# Nanobody variants against a Weiservirinae head-to-tail connector protein

A loop tyrosine of the target, the head-to-tail connector protein from Weiservirinae, lay at the centre of the modelled site, touched by all three complementarity-determining regions (CDRs) of the starting nanobody. All structures and binding outcomes here were predictions, with no experimental measurements behind them.

Target sequence: MTPTVGRVVHYRRPGRPDAPPQAAIITDVGPDTEDGSMPAVALAVLDSANACVRFLSDVPFTYVPTPGHWSWPPRV

Starting nanobody: ELQLVESGGGLVQAGGSLTVSCAASGDTSNIPAMGWSRQAPGKERELVAEIDNYGGRHYADTVKGRFTISRDNAKNTLYLQMNSLKPEDTAMYYCAAFEVADDGYSTSHWGQGTQVTVSG

Modelled complex:
Amino acid sequence: MTPTVGRVVHYRRPGRPDAPPQAAIITDVGPDTEDGSMPAVALAVLDSANACVRFLSDVPFTYVPTPGHWSWPPRV
Amino acid sequence: ELQLVESGGGLVQAGGSLTVSCAASGDTSNIPAMGWSRQAPGKERELVAEIDNYGGRHYADTVKGRFTISRDNAKNTLYLQMNSLKPEDTAMYYCAAFEVADDGYSTSHWGQGTQVTVSG
Repeated sequence: MTPTVGRVVHYRRPGRPDAPPQAAIITDVGPDTEDGSMPAVALAVLDSANACVRFLSDVPFTYVPTPGHWSWPPRV
Repeated sequence: ELQLVESGGGLVQAGGSLTVSCAASGDTSNIPAMGWSRQAPGKERELVAEIDNYGGRHYADTVKGRFTISRDNAKNTLYLQMNSLKPEDTAMYYCAAFEVADDGYSTSHWGQGTQVTVSG
């Protein structure tokens, strides 16, 4: 379950609770946490609405998709 | 199949406390995380709290300092202790469990919910 560089994950934009998640690629993994919880990561977010890639740093994790956080993509 | 059953909801006065529980049964062998979400009428479901099997916890800003999530792995039971309850906390509270496979895809399981109503 450890995040690795190059993994495709989901990201939800802050302030857009109704928006679907965006696909994102982990570009860096932050330092290990003391309690073993998921580290913050850097992301390249694929912003299809604006036809660009946004680079974010220090993005925290949640299991429940949450604005401003990265999450594992759901299996379909 | 994994099943989640919430209990402990009810009517409580503002300023009061309540504990809701979620019993997990069935295939519980690989559940790295559990959580609580809530949905008030006419509003979107929102994250309340989550806890992973390493003890990492996350809380929504609206409940920090008032709610405490905990998990008893021996009983496969998730708890949410709710203190200093406000009418705004009135909602259906849903338990969730998350499985994450080696390929980095998650599967979520949800219970049917337990109603919490805060009056006054």

Residues were numbered sequentially along each chain, without an antibody numbering scheme. Each variant was built from and compared with the parent, the best design up to that point.

## CDR3 at the target's C-terminus and CDR2 at its acidic loop

Ser106Glu replaced a CDR3 serine that hydrogen-bonded to the backbone of target Trp72 and Pro73 and paired its own backbone with target Pro73 and Arg75. Predicted affinity fell sharply. No reliable binding geometry emerged, so contacts could not explain the loss.

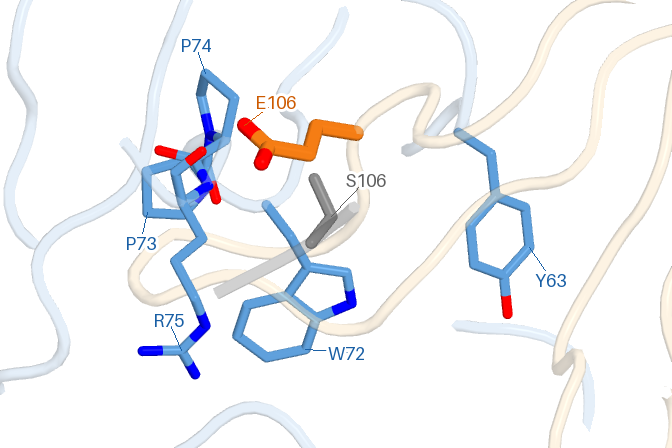
Ser106Glu overlaid on the parent's pose, with the old side chain gray, the new one orange, and target Tyr63 and Trp72 to Arg75 blue. Here and below, any dashes link polar atoms that lie close in one sampled model; the description keeps to bonds found in a majority of the models.

Asp52Asn removed the charge from a CDR2 residue resting against target Tyr63, the central tyrosine. The computed verdict was an improved binder, which became the parent. Asn52 hydrogen-bonded to the backbone of target Asp35 and Gly36, and binder Leu47 gained contact with target Thr62. A neutral hydrogen-bond donor probably suited this acidic loop better than a carboxylate did.

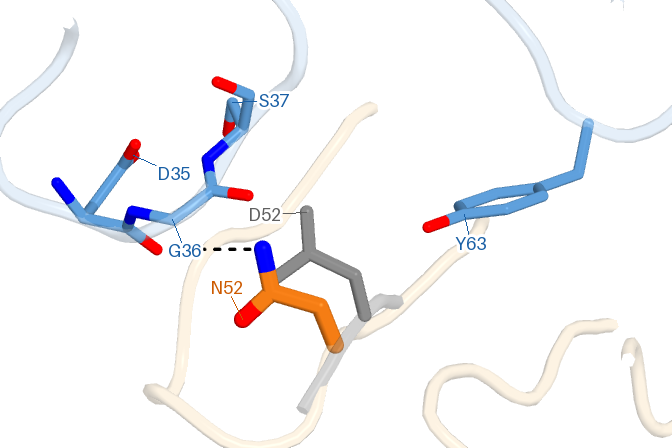
Asp52Asn with target Asp35, Gly36, Ser37 and Tyr63.

Ser106Gln put a longer, neutral side chain in place of the serine bonded to the target's C-terminal backbone. The change was predicted to hurt binding severely. The complex could not be modelled with confidence, leaving the cause unresolved.

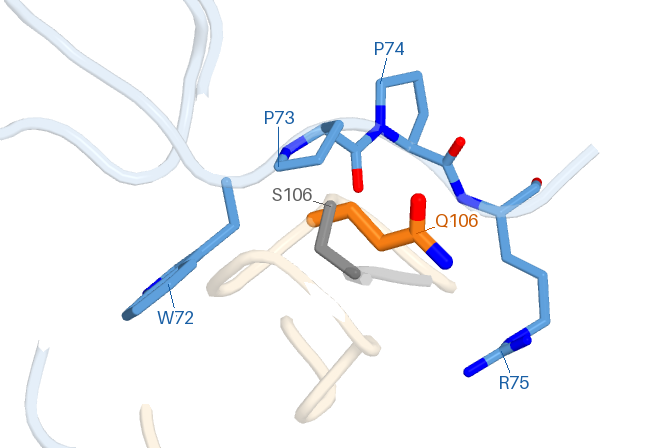
Ser106Gln overlaid on the parent's pose, beside target Trp72 to Arg75.

Asn52Arg exchanged the amide bonded to target Asp35 and Gly36 for a long cation. The target was expected to find this variant a much looser partner. Arg52 instead reached the backbone of target Phe61 and lay against Tyr63; binder Pro32 also met that tyrosine, while binder Leu47 lost target Thr62. Arginine was perhaps too long to bond with the acidic loop from here.

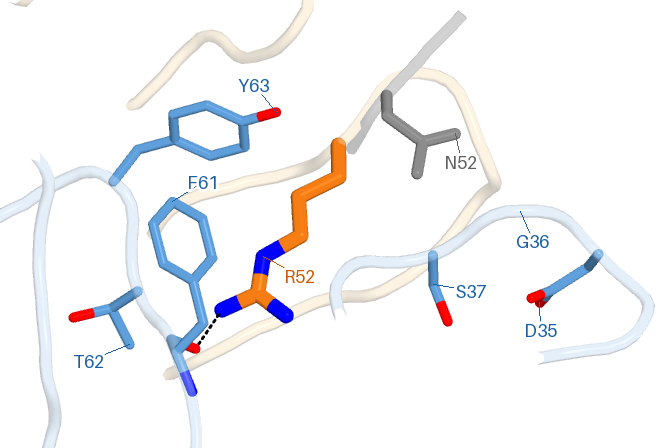
Asn52Arg with target Asp35 to Ser37 and Phe61 to Tyr63.

## The flanks of target Tyr63

Phe98Arg replaced a CDR3 ring that covered target Tyr63 and Val64. The modelled grip was far looser than before. No dependable pose was obtained, although a charge would plausibly be costly to bury against this largely nonpolar patch.

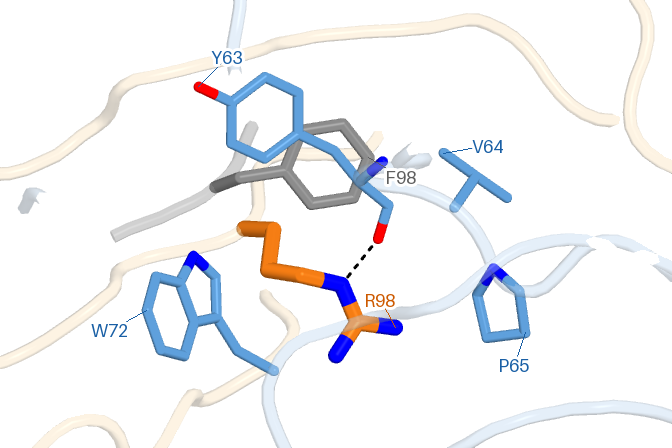
Phe98Arg with target Tyr63, Val64, Pro65 and Trp72.

Asn52Tyr substituted a ring for the amide that bonded to target Asp35 and Gly36. The predicted grip neither tightened nor loosened appreciably, and Asn52 was retained. Tyr52 gave up those bonds and leaned on target Tyr63, apparently an even trade.

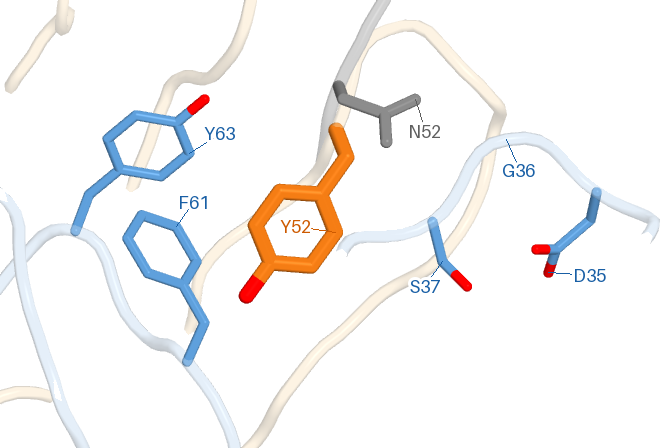
Asn52Tyr with target Asp35 to Ser37, Phe61 and Tyr63.

## Charged edges at target Arg75 and Asp35

Ala101Asp altered a CDR3 alanine that only grazed target Met1 and Arg75. Predicted affinity rose, and the mutation was carried forward. Asp101 formed a salt bridge with target Arg75, which already paired with binder Asp103. This second charge pair likely accounted for the gain.

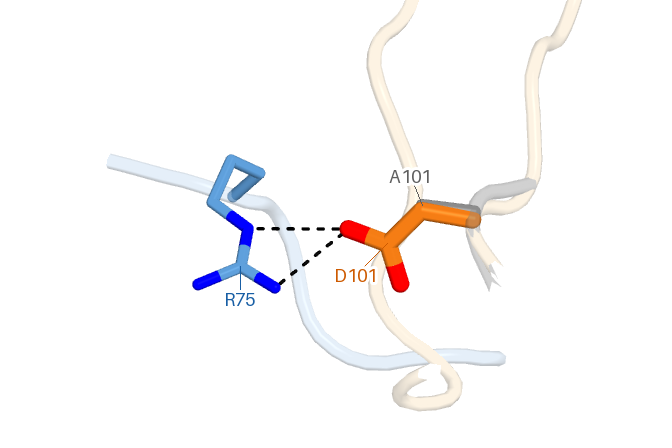
Ala101Asp with target Arg75.

Tyr54Arg replaced a CDR2 ring lying against target Gly36. The prediction was an improved binder, and this variant became the parent. Arg54 kept the same contact, so the benefit may have come from longer-range attraction to target Glu34 and Asp35.

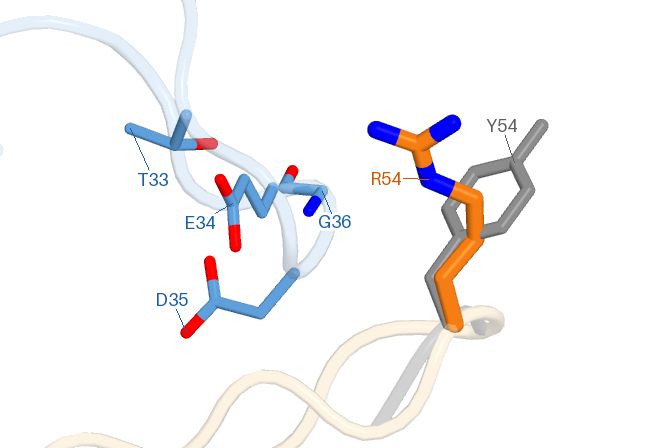
Tyr54Arg with target Thr33 to Gly36.

Gly55Asn added a side chain to a CDR2 position in marginal contact with target Asp35. The change was computed to be roughly neutral for binding and was not kept. Asn55 remained peripheral, and a new contact between binder Arg54 and target Asp35 brought no evident benefit.

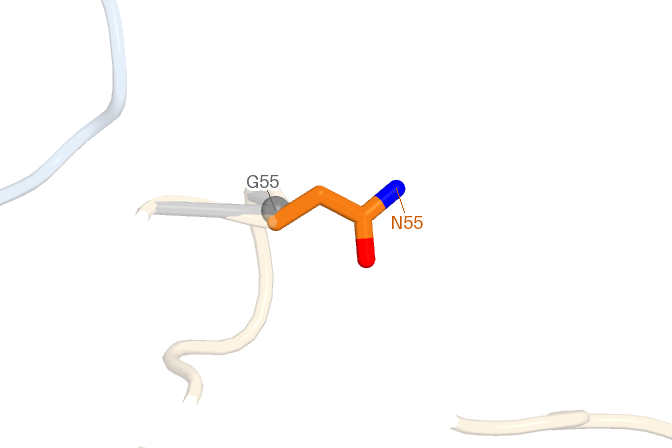
Gly55Asn, with no target residue near enough to be drawn.

Arg54Trp placed a large aromatic group where arginine had touched target Gly36. The model made this variant a looser partner for the target. Trp54 still met Gly36, as tyrosine and arginine had, which suggested that positive charge was what set arginine apart.

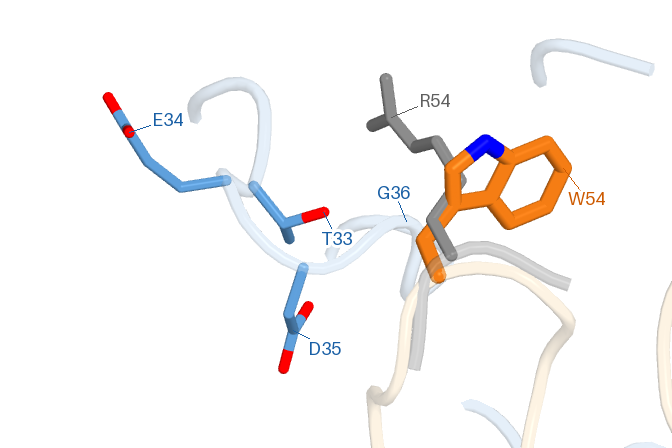
Arg54Trp with target Thr33 to Gly36.

## The target backbone at Tyr63 and Val64

Glu50Asp shortened a CDR2 side chain that lay against target Thr62 and Tyr63 and hydrogen-bonded to the backbone of Tyr63 and Val64. The predicted grip was looser than the parent's. Asp50 kept only the packing against Tyr63, and binder His58 lost target Thr62. With one methylene fewer, the carboxylate probably could not reach the backbone amides.

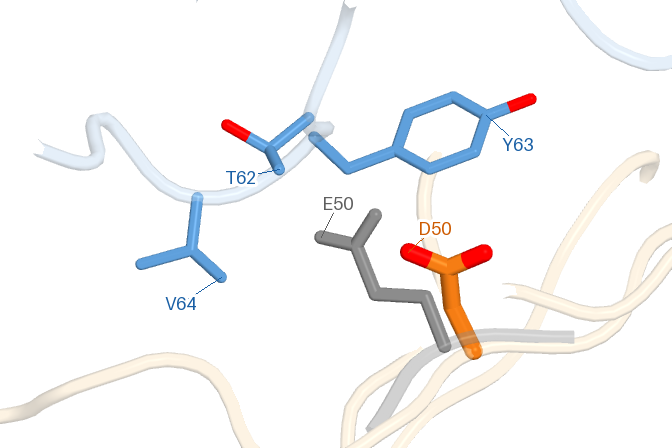
Glu50Asp with target Thr62, Tyr63 and Val64.

Glu50Ile swapped the same backbone-bonding glutamate for a branched hydrocarbon. The computed grip loosened greatly. The variant had no trustworthy placement on the target, but an isoleucine side chain cannot accept hydrogen bonds and may have left the target's amides without a partner.

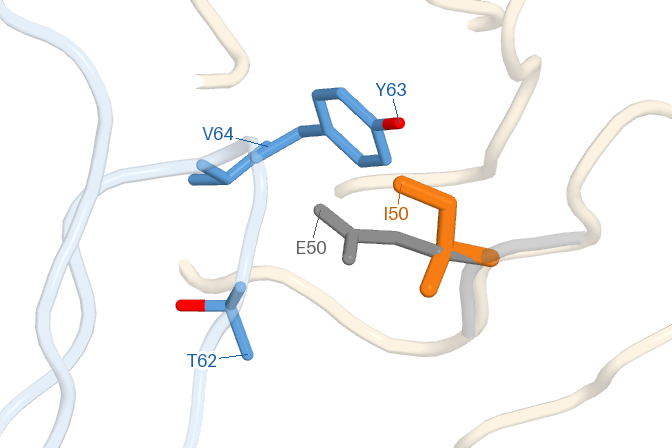
Glu50Ile overlaid on the parent's pose, beside target Thr62 to Val64.

## CDR3 around target Trp72 and Tyr63

Gly104Tyr enlarged a CDR3 residue that lightly brushed target Met1, Arg7, Trp72 and Pro73. Predicted affinity stayed about level, and the glycine was retained. Tyr104 settled against target Met1, Arg7 and Trp72, but the backbone of binder Asp103 lost its hydrogen bond to that arginine. The two effects may have cancelled.

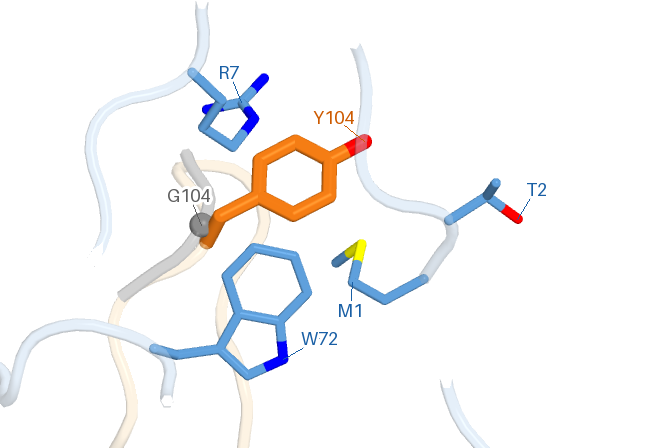
Gly104Tyr with target Met1, Thr2, Arg7 and Trp72.

Ser106Asp introduced a short acid in place of the hydroxyl bonded to target Trp72 and Pro73. The modelled result was an impaired binder. Asp106 touched Trp72 and preserved the backbone pairing, but the side-chain hydrogen bonds disappeared, presumably because a carboxylate cannot donate to backbone carbonyls.

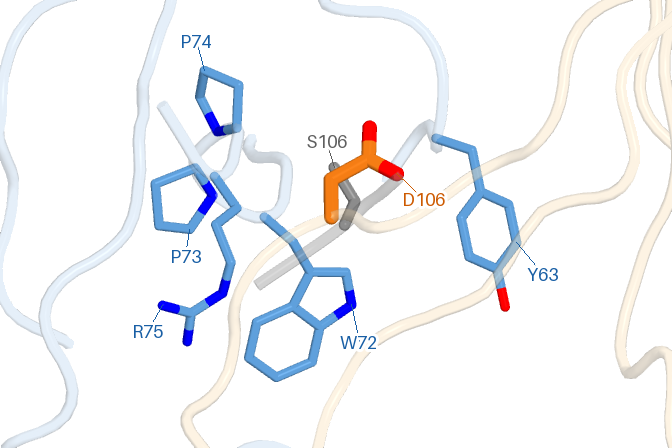
Ser106Asp with target Tyr63 and Trp72 to Arg75.

Ser106Phe replaced the same hydrogen-bonding hydroxyl with a bulky ring. The change was predicted to hurt binding badly. Phe106 kept the backbone pairing and contacted target Trp72, Pro73 and Pro74, while binder Asn52 lost its bond to target Asp35 and its packing against Gly36. The added nonpolar contact apparently could not repay the lost hydrogen bonds.

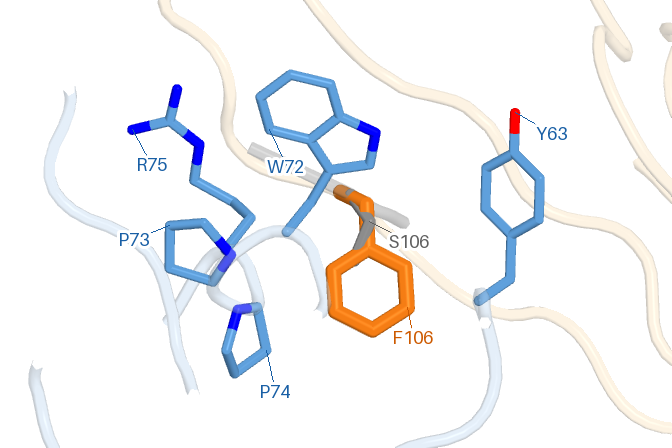
Ser106Phe with target Tyr63 and Trp72 to Arg75.

Phe98His made the ring over target Tyr63 and Val64 smaller and more polar. The target was expected to find this an essentially unchanged partner, and Phe98 stayed. His98 contacted only Tyr63, and binder Asn52 again lost its Asp35 bond and Gly36 packing on the target. Given the arginine result, an aromatic ring against Tyr63 seemed to be the main requirement.

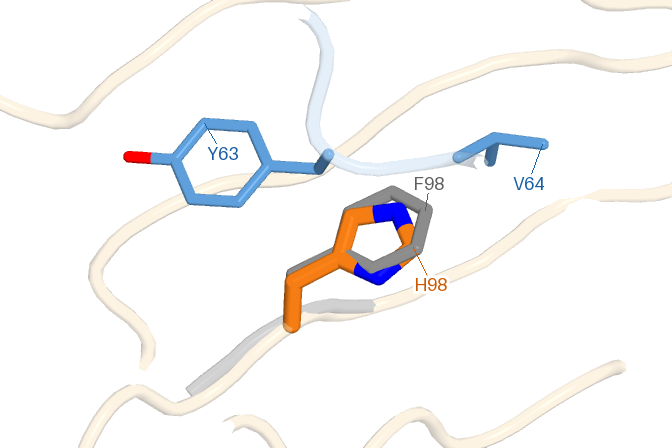
Phe98His with target Tyr63 and Val64.

Ser106Gln was made again, now in a parent carrying Arg54 and Asp101, where the serine still bonded to target Trp72 and Pro73. The predicted grip was tighter than before, and the mutation was kept. Gln106 maintained the backbone pairing with target Pro73 and Arg75, while its side chain lay against target Tyr63 and hydrogen-bonded to that residue's backbone. It thus appeared to bridge two parts of the site. The intervening mutations may have steadied the complex enough to allow this, but neither was tested alone with Gln106, and the contacts did not explain the reversal.

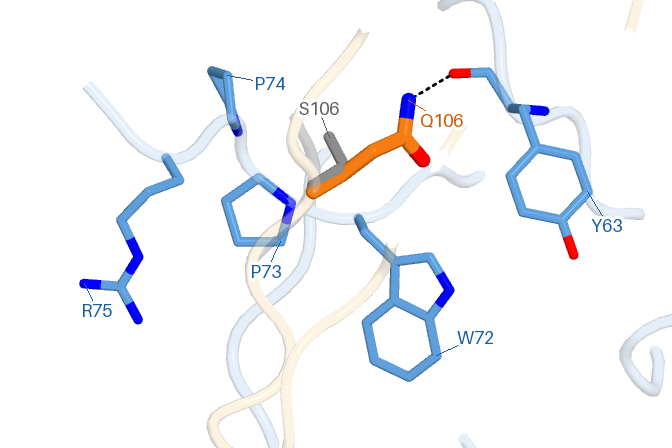
Ser106Gln with target Tyr63 and Trp72 to Arg75.

## The whole interface

The best design combined Asp52Asn, Tyr54Arg, Ala101Asp and Ser106Gln, and ranked far above the starting nanobody in predicted binding.

Final nanobody: ELQLVESGGGLVQAGGSLTVSCAASGDTSNIPAMGWSRQAPGKERELVAEINNRGGRHYADTVKGRFTISRDNAKNTLYLQMNSLKPEDTAMYYCAAFEVDDDGYQTSHWGQGTQVTVSG

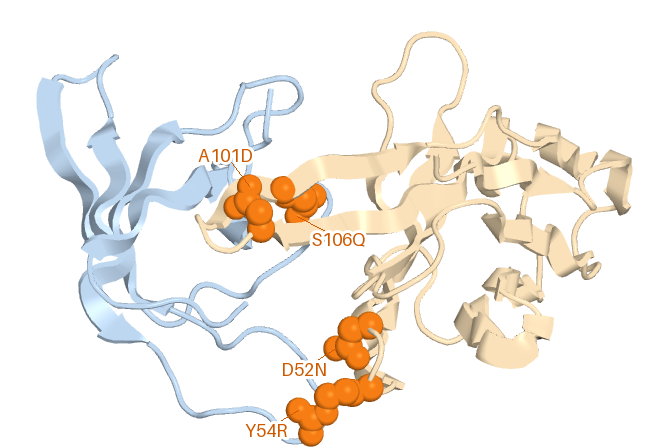
The final complex, with the target pale blue, the binder pale orange and side chains differing from the start shown as orange spheres.

The predictions favored a binder that surrounded target Tyr63 and satisfied the nearby backbone. Binder position 50 called for glutamate's reach and hydrogen-bond acceptors, and position 98 for a ring, either phenylalanine or histidine. Position 52 did best with an uncharged residue, asparagine or tyrosine. Position 106 paired with the target's C-terminal backbone and suited a neutral hydrogen-bond donor: serine or, in the design carrying Arg54 and Asp101, preferably glutamine.

At the edges, the models favored complementary charges, with binder Arg54 beside target Glu34 and Asp35, and binder Asp101 joining Asp103 at target Arg75. The larger residues tried at binder positions 55 and 104 offered no clear gain. The predictions argued against arginine at 52 or 98, aspartate or isoleucine at 50, an aromatic residue in place of Arg54, and an acid or phenylalanine at 106.